# Fitting a minibinder to FtsE

How can a binder cover greasy side chains while accommodating the charges beside them? This site on FtsE, a bacterial cell division ATP-binding protein, mixes leucine and phenylalanine with arginine and aspartate, and burying a charge without a partner is costly.

Target sequence: MIQLKQVTFSRTDGTTQRKIIDDLSITINEGQQVALVGDSGSGKTTLLNLLAGLLVPTDGEITVNGHLISHFNDNQLALYRRTIGVIFQHYQLLEALTVADNISFQARLNGFKVEHKQLETLAERLGIKDKLSALPNQLSGGEQQRVGIARAVINHPKVILADEPTGNLDSERSQEVVDLLQALCKERNINLVMVTHSQRLAKQFETQLRLKNGKLYD

Starting binder, 94 residues: MKLLREALDKLLEFLESIKDFTDKDIEDFLDELKKEKEQVKSESDDDYDSNVMDVIYDIVKKTIKDLKKKLGEKPDYIMKRILQFLRFVKTYVL

Co-folded model of the target and the binder:
């Protein structure tokens, strides 16, 4: 469960404070899948970074699965980030690492052992098993995003945050990626928060939240 | 985690100070990485920081070996990709 209570995030812009997120409250129930929609500059990425523990709110409280992360210090936020998965628009795959290593390295850094069978089973589900020894530059955009999905889910997160995960894909590949991501999150009872500007993809989600000028509508 | 973040910052500064990498720079970086790993181990009371440095060292060393085998002697390409890895770790893992 994800709870935001009167969350504000401000930045200093010259001599003035600018509220990027403005007195925002929401509850996302366990296992719920949410599409966050809004125009450029609405605060979507800032809100995602607050949920990821990469930004600390100026005011208000953020609770994720009973943990008040808005009051965490840097070490506690690092531990929190081990419990979430993040999927990026531009893949953010490490070009030096094989597909297999891209999927497993973050879990290994967090002290988890990734069994080869676990890795192969997930890769087979995502249609990338035959690419495990390849480098990212040998993959299509859709294959690269499926590697990103595998990396996000392999460590058994409770929350997945996806920032425009299909923004670089054509319509058909976008549909395949979102369907697969939603199916995996449903099977594993993962809260999925997907930032998108696509109304068509957002309509696949049971809950759609519209962000404008740092405030939620609808 | 302070010691771990300080070690990572030193490694990033090393890599960011070099415009065009050579094979010597790879050797110097691996020596520096090993030194930082050993320093974190000796100065930290928490096994977590030492374990993270061990995994970083193993990944970097394996990656350099594998890329040299697959691509030949391309130190600039290799080390720029190691820089990408360490930046990702700093931003999203630590």
């Amino acid at each position: 469960m994800i709870q935001l209570k009167q969350v504000t995030f401000s930045r200093t812009d010259g001599t003035t404070q600018r509220k990027i997120i403005d007195d925002l409250s929401i509850t996302i129930n366990e296992g719920q899948q949410v599409a966050l929609v809004g125009d450029s500059g609405s605060g979507k990425t800032t809100l995602l970074n607050l949920l990821a523990g990469l930004l600390v709110p100026t005011d208000g409280e953020i609770t994720v699965n009973g943990h008040l992360i808005s009051h965490f210090n840097d070490n506690q936020l690092a531990l929190y980030r081990r419990t979430i998965g993040v999927i990026f628009q531009h893949y953010q795959l490490l070009e030096a690492l094989t597909v297999a290593d891209n999927i497993s390295f973050q879990a290994r850094l967090n002290g988890f052992k990734v069994e080869h069978k676990q890795l192969e089973t997930l890769a087979e589900r995502l249609g990338i098993k035959d690419k495990l020894s390849a480098l990212p530059n040998q993959l299509s955009g859709g294959e690269q995003q499926r590697v990103g999905i595998a990396r996000a889910v392999i460590n058994h997160p409770k929350v997945i945050l996806a920032d425009e995960p299909t923004g670089n894909l054509d319509s058909e590949r976008s549909q395949e990626v979102v369907d697969l991501l939603q199916a995996l999150c449903k099977e594993r009872n993962i809260n999925l928060v997907m930032v998108t500007h696509s109304q068509r993809l957002a309509k696949q989600f049971e809950t759609q939240l519209r962000l404008k000028n740092g405030k939620l509508y609808d | 985690m302070k010691l771990l973040r300080e070690a990572l910052d030193k490694l990033l500064e090393f890599l960011e100070s070099i415009k065009d990498f050579t094979d010597k720079d790879i050797e110097d970086f691996l020596d520096e990485l090993k030194k930082e790993k050993e320093q974190v181990k000796s100065e930290s009371d928490d096994d977590y920081d030492s374990n993270v440095m061990d995994v970083i060292y193993d990944i970097v060393k394996k990656t350099i070996k594998d890329l040299k085998k697959k691509l030949g002697e391309k130190p600039d390409y290799i080390m720029k990709r190691i820089l990408q890895f360490l930046r990702f770790v700093k931003t999203y893992v630590l």

Every structure and outcome here, whether gain, loss or tie, is computed rather than measured. Each round edits the best design so far, called the reference, and edits carry forward only when they improve on it.

## Round 1

Problem: Is predicted binding tighter or looser after I56V, I59Y and Y77A?

Solution: Looser. On binder helix 3, Y59 lies against target L97, D101 and F105 and hydrogen bonds to R108, where isoleucine made little contact. However, the shorter V56 only grazes target L109, A77 on helix 4 loses a faint contact with target N137, and binder L67 leaves target A96. These losses may outweigh what tyrosine adds.

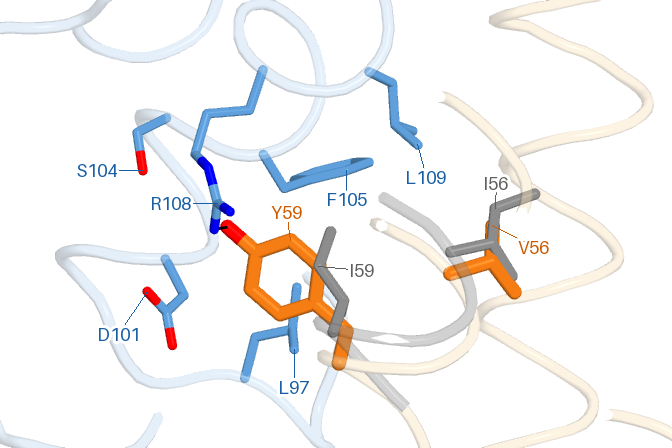
I59Y and I56V near target L97, D101, F105, R108 and L109, with old side chains gray, new ones orange and target residues blue. Throughout, dashed lines are the polar contacts of just the one model drawn; the discussion ignores those that don't recur across predictions.

## Round 2

Problem: True or false: L67I with F85R is predicted to cost some binding.

Solution: True, a great deal. In the reference, binder L67 rests on target A96, and F85 on helix 4 covers target L94 and F105. The variant cannot be placed reliably, so its contacts are unknown. Forcing arginine's charge onto a nonpolar patch is a plausible cause, though L67I may contribute.

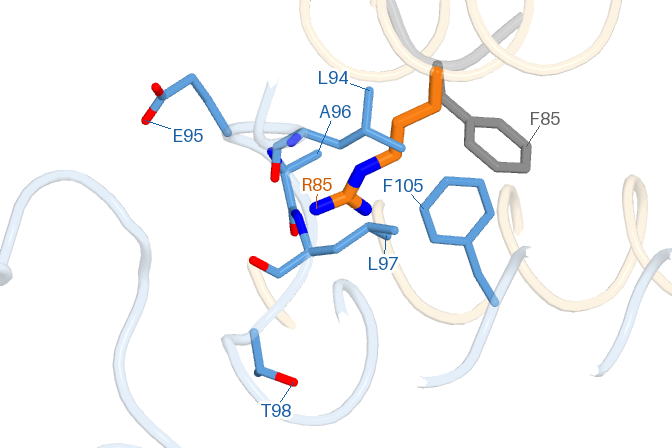
F85R, with the variant laid onto the earlier pose, near target L94, L97 and F105.

## Round 3

Problem: True or false: V93F makes this a weaker binder in the model.

Solution: False, it is predicted to be stronger and becomes the reference. At the end of helix 4, valine touches target Q106 and L109. Phenylalanine keeps both, reaches target R81, R82 and F105, and hydrogen bonds through its backbone to R82. The ring seems to fill space that valine leaves open. Elsewhere, binder D58 gains a salt bridge to target R108, although binder I56 eases away from target L109.

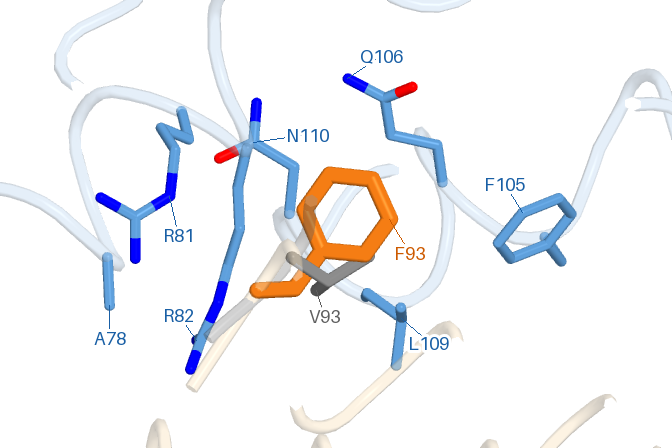
V93F among target R81, R82, F105, Q106 and L109.

## Round 4

Problem: What is the expected affinity change for R5S, F88L and L94Y together?

Solution: A large decrease. On helix 1, S5 loses arginine's hydrogen bond to target N75, and the binder's terminal Y94 loses a backbone hydrogen bond to target R81. Binder L88 still meets target L94 and F105, but offers less surface than a ring. Any of these could contribute.

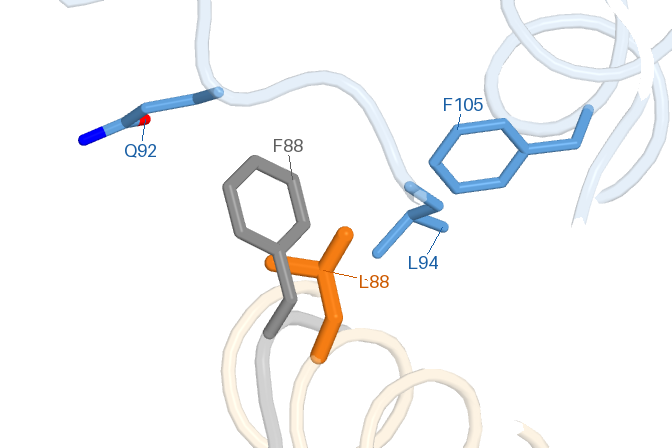
F88L beside target Q92, L94 and F105.

## Round 5

Problem: Would you call I59E a gain or a loss for predicted binding?

Solution: Seemingly a large loss. In this reference, I59 sits against target L97 and F105. Glutamate forms a salt bridge with target R108, but leaves F105 and brings its negative charge close to target D101. Binder D58 also loses its own bridge to R108. Repulsion and lost packing probably outweigh a salt bridge that merely replaces another.

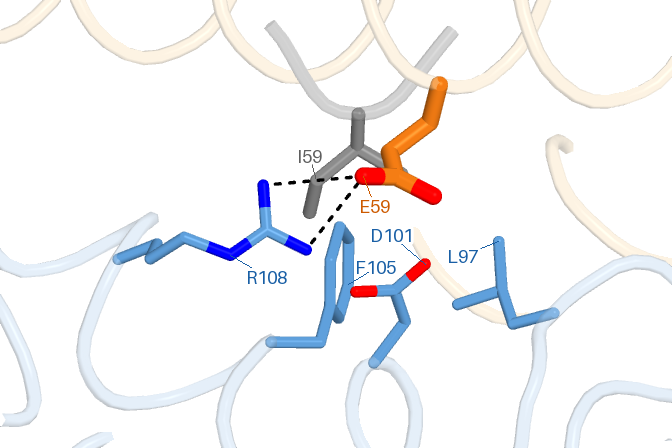
I59E near target L97, D101, F105 and R108.

## Round 6

Problem: Tighter or looser modelled binding after V55D and T63V?

Solution: Looser. Both edits lie on helix 3. D55 keeps valine's contacts with target R108 and L109 and adds a salt bridge to R108, while V63 keeps target A96 but loses L97. The new bridge may not repay that loss and the cost of holding a charge against leucine.

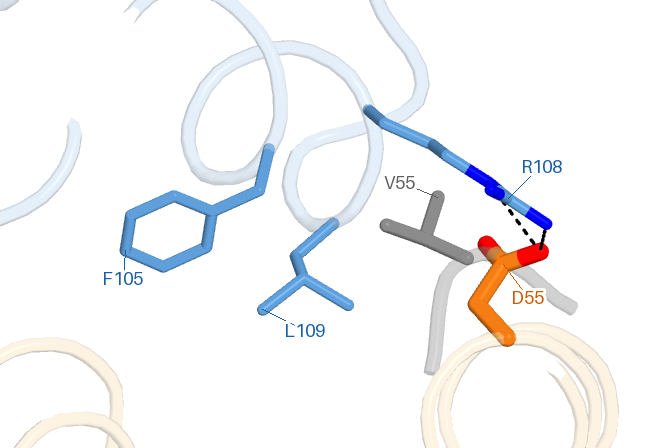
V55D beside target F105, R108 and L109.

## Round 7

Problem: True or false: V55I, I56F and F93R together would cost some computed binding.

Solution: True, binding is predicted to fall. F56 improves contact with target L109, but I55 loses it. R93 only brushes target A78 and R81, giving up phenylalanine's broad packing and its backbone bond to target R82. Arginine seems poorly suited to a partly nonpolar pocket bordered by other arginines, though its effect is not isolated.

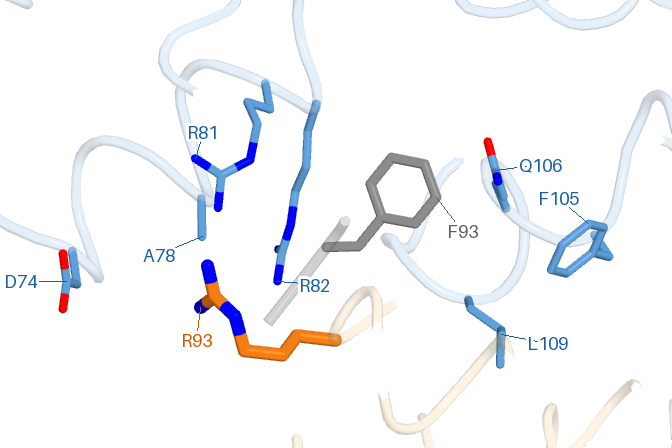
F93R near target A78, R81, R82, F105 and L109.

## Round 8

Problem: True or false: R5S, V55T and D58N make a weaker predicted binder.

Solution: True. S5 again loses the hydrogen bond to target N75, and neutral N58 gives up the salt bridge to target R108. T55 preserves valine's contacts but puts a hydroxyl near target L109. The decline may reflect lost polar pairings, a poorer nonpolar match, or both.

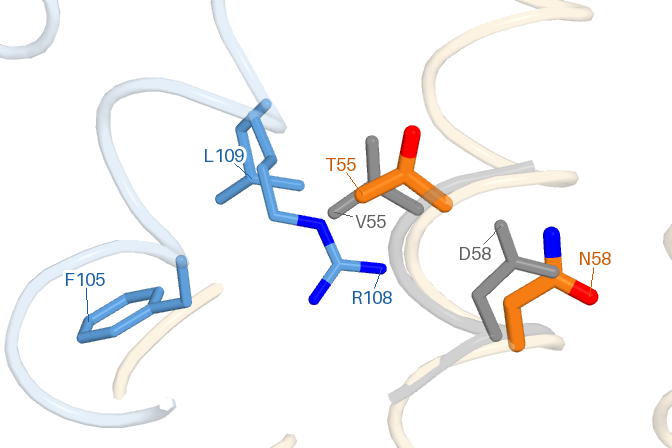
V55T and D58N near target F105, R108 and L109.

## Round 9

Problem: What affinity change is expected from I59K, F88Y and V89A?

Solution: A large decrease. In the reference, binder I59, F88 and V89 together cover target L94, L97, F105 and L109. The edits add a charge, add a hydroxyl and remove bulk, respectively, which could spoil this nonpolar fit. With no dependable placement for the variant, contacts cannot confirm that.

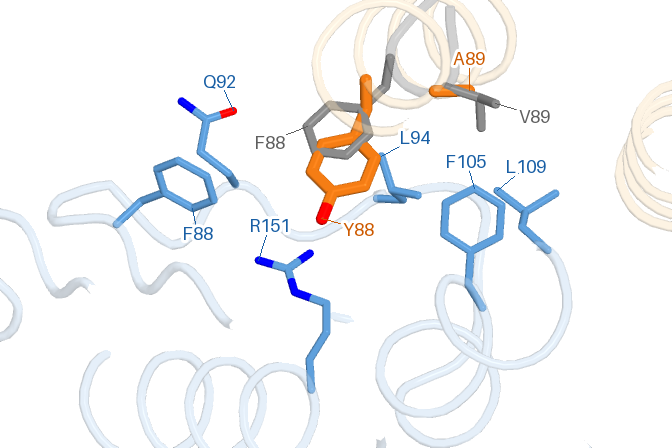
F88Y and V89A near target F88, L94, F105 and L109.

## Round 10

Problem: In your view, is R5Q a gain or a loss for modelled binding?

Solution: Seemingly neither, so the reference stays. Glutamine preserves the hydrogen bond to target N75, suggesting that this contact needs no positive charge. Binder M1 loses target A78, and binder L94 loses its backbone bond to target R81, at little apparent cost.

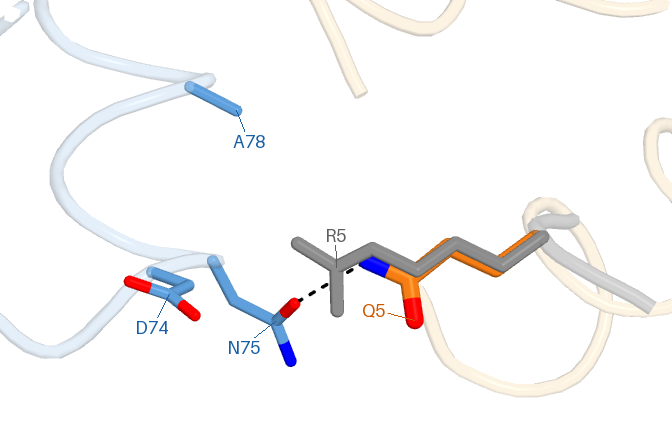
R5Q beside target D74, N75 and A78.

## Round 11

Problem: Do you expect tighter or looser binding after I59Q and Y92N?

Solution: Tighter, by prediction, and both edits join the reference. Q59 keeps isoleucine's contacts with target L97 and F105 and hydrogen bonds to D101 and R108. Its neutral amide can both donate and accept, which may explain why it suits a spot where glutamate fares badly. On helix 4, N92 gives up tyrosine's contact with target L54 but retains the backbone bond to target R81. Binder V55, F85 and V89 close in on target F105, while binder D58 loses its salt bridge. Neither edit can take sole credit.

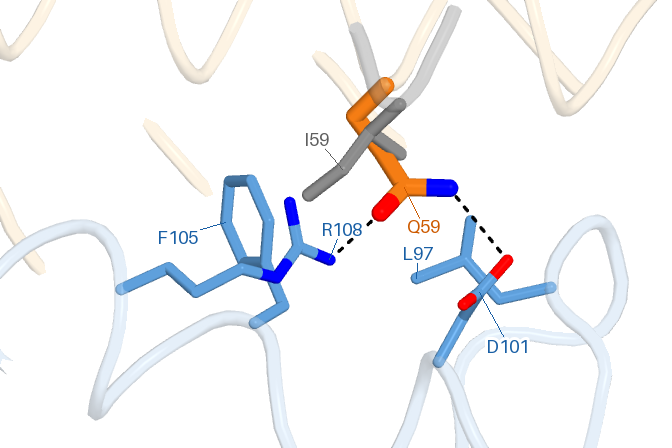
I59Q among target L97, D101, F105 and R108.

## Round 12

Problem: True or false: D20N and E27D would cost the design some predicted binding.

Solution: False; it is retained, and the reference stays. Binder position 20 lies in a loop and position 27 on helix 2. Neither has lasting contact with the target before or after these conservative edits.

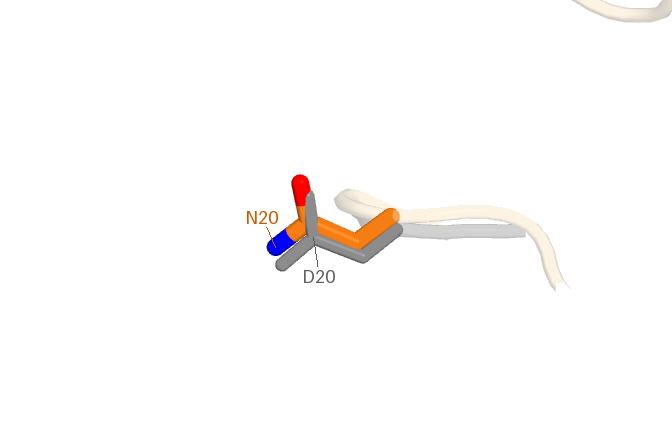
D20N, with no target residue close enough to draw.

## Round 13

Problem: True or false: the binder edit R81S weakens computed binding.

Solution: False; it barely shifts, and the edit is not kept. Arginine on helix 4 leans on target A96, which serine only skims. That contact appears to contribute little.

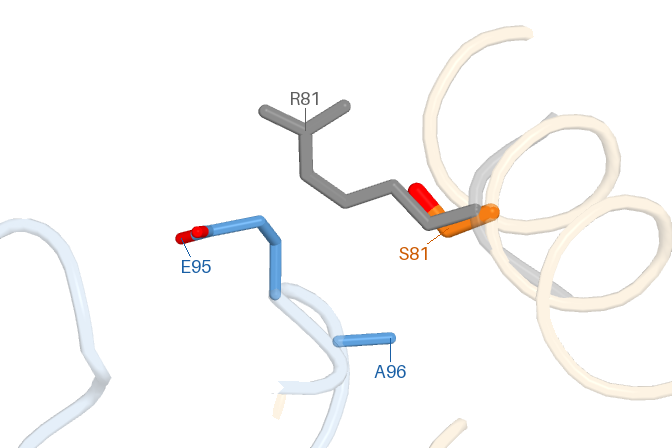
Binder R81S beside target E95 and A96.

## Round 14

Problem: What is the expected affinity change when E32F accompanies R81S?

Solution: None to speak of, so neither is kept. Binder S81 again hardly reaches target A96, and position 32 on helix 2 makes no stable target contact as glutamate or phenylalanine. A ring seems to offer nothing without a surface to meet.

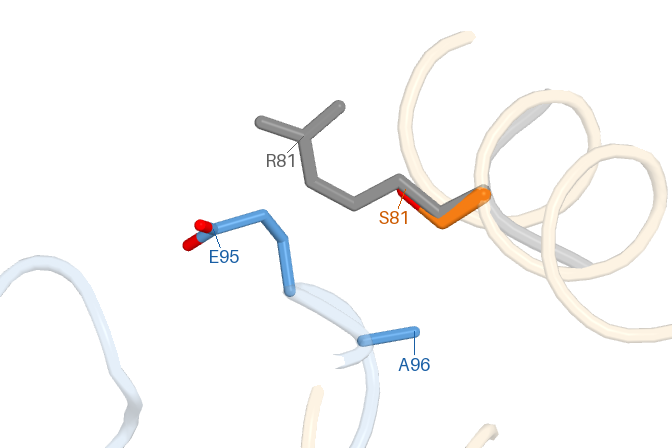
Binder R81S in this variant, near target E95 and A96.

## Round 15

Problem: Would you judge L67A with F93M a gain or a loss for predicted binding?

Solution: Seemingly a loss. A67 gives up leucine's contacts with target A96 and L135. M93 keeps target F105, Q106 and L109 and adds target L94, but loses both packing and the backbone bond at R82. Binder M1 also leaves target N75, A78 and L79. Either edit could be responsible.

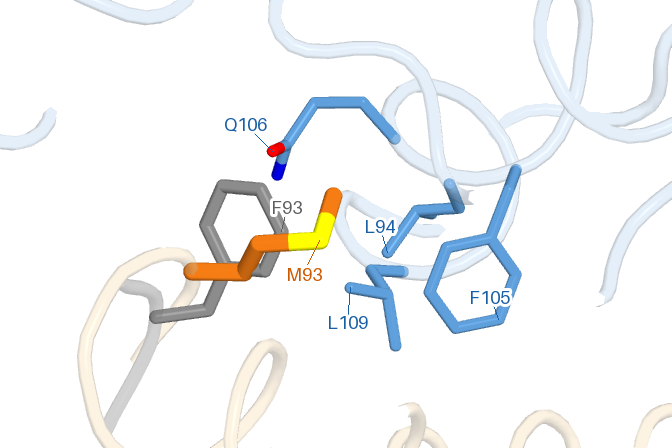
F93M, with the old binder laid onto the new pose, near target L94, F105, Q106 and L109.

## Round 16

Problem: Tighter or looser computed binding after R5K, Y48Q and N92S?

Solution: Neither, really, and the reference stays. K5 loses hydrogen bonds to target D74 and N75. On helix 3, Q48 only grazes target R82, where tyrosine packed and hydrogen bonded. S92 loses the backbone bond to target R81. The contacts do not explain why these losses cost so little.

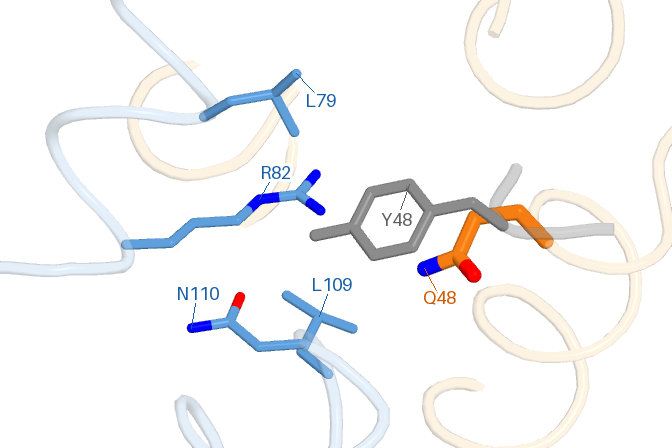
Y48Q near target L79, R82, L109 and N110.

## Round 17

Problem: True or false: L4I, Y48M and N51D are expected to cost some binding.

Solution: False; predicted binding improves, and this becomes the reference. I4 on helix 1 loses a faint contact with target R82. M48 gives up tyrosine's hold on target R82 and just brushes L79, while position 51 has no persistent contact before or after. Binder V52 and I56, however, now settle against target L109. The benefit may come indirectly from how helix 3 sits, but cannot be assigned to one edit.

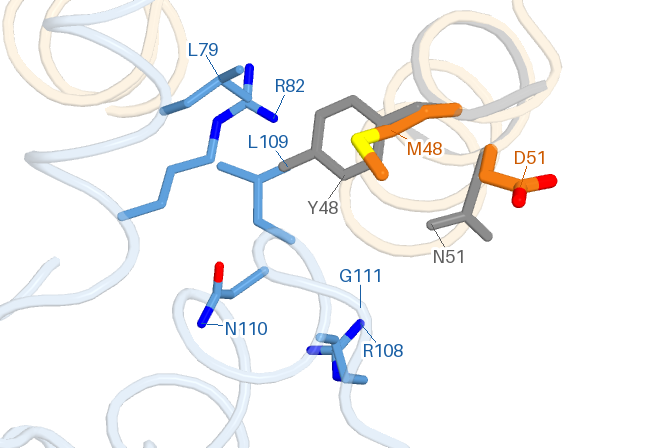
Y48M and N51D near target L79, R82, R108 and L109.

## What FtsE wants from a binder

The best design comes from round 17 and carries L4I, Y48M, N51D, I59Q, Y92N and V93F. It is predicted to bind far better than the start, with a confidently modelled interface.

Final binder: MKLIREALDKLLEFLESIKDFTDKDIEDFLDELKKEKEQVKSESDDDMDSDVMDVIYDQVKKTIKDLKKKLGEKPDYIMKRILQFLRFVKTNFL

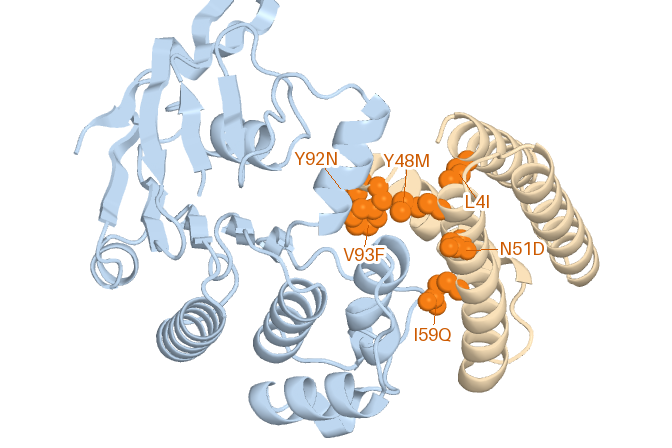
The final complex, with the target pale blue, the binder pale orange and side chains that differ from the start as orange spheres.

The predictions favor a largely nonpolar face on binder helices 3 and 4. Binder V52, V55 and I56 cover target L109, while binder F85, F88 and V89 cover the patch around target L94 and F105. Binder T63 and L67 extend the face to target A96. The clearest single gain is phenylalanine at position 93, nestled among target R81, R82, Q106 and L109.

Beside target D101 and R108, the favored design offers neutral, hydrogen-bonding glutamine at position 59, with binder K62 supplying a salt bridge to D101. Binder positions 20, 27, 32 and 81 tolerate the edits tried, and positions 48 and 92 need not be aromatic.

The predictions disfavor a negative charge at binder position 59. Combined edits also suggest avoiding charges at 55, 85 and 93, lysine at 59, serine at 5, and smaller side chains at 67, 88 and 89. Overall, they favor polar contacts that leave the nonpolar packing intact.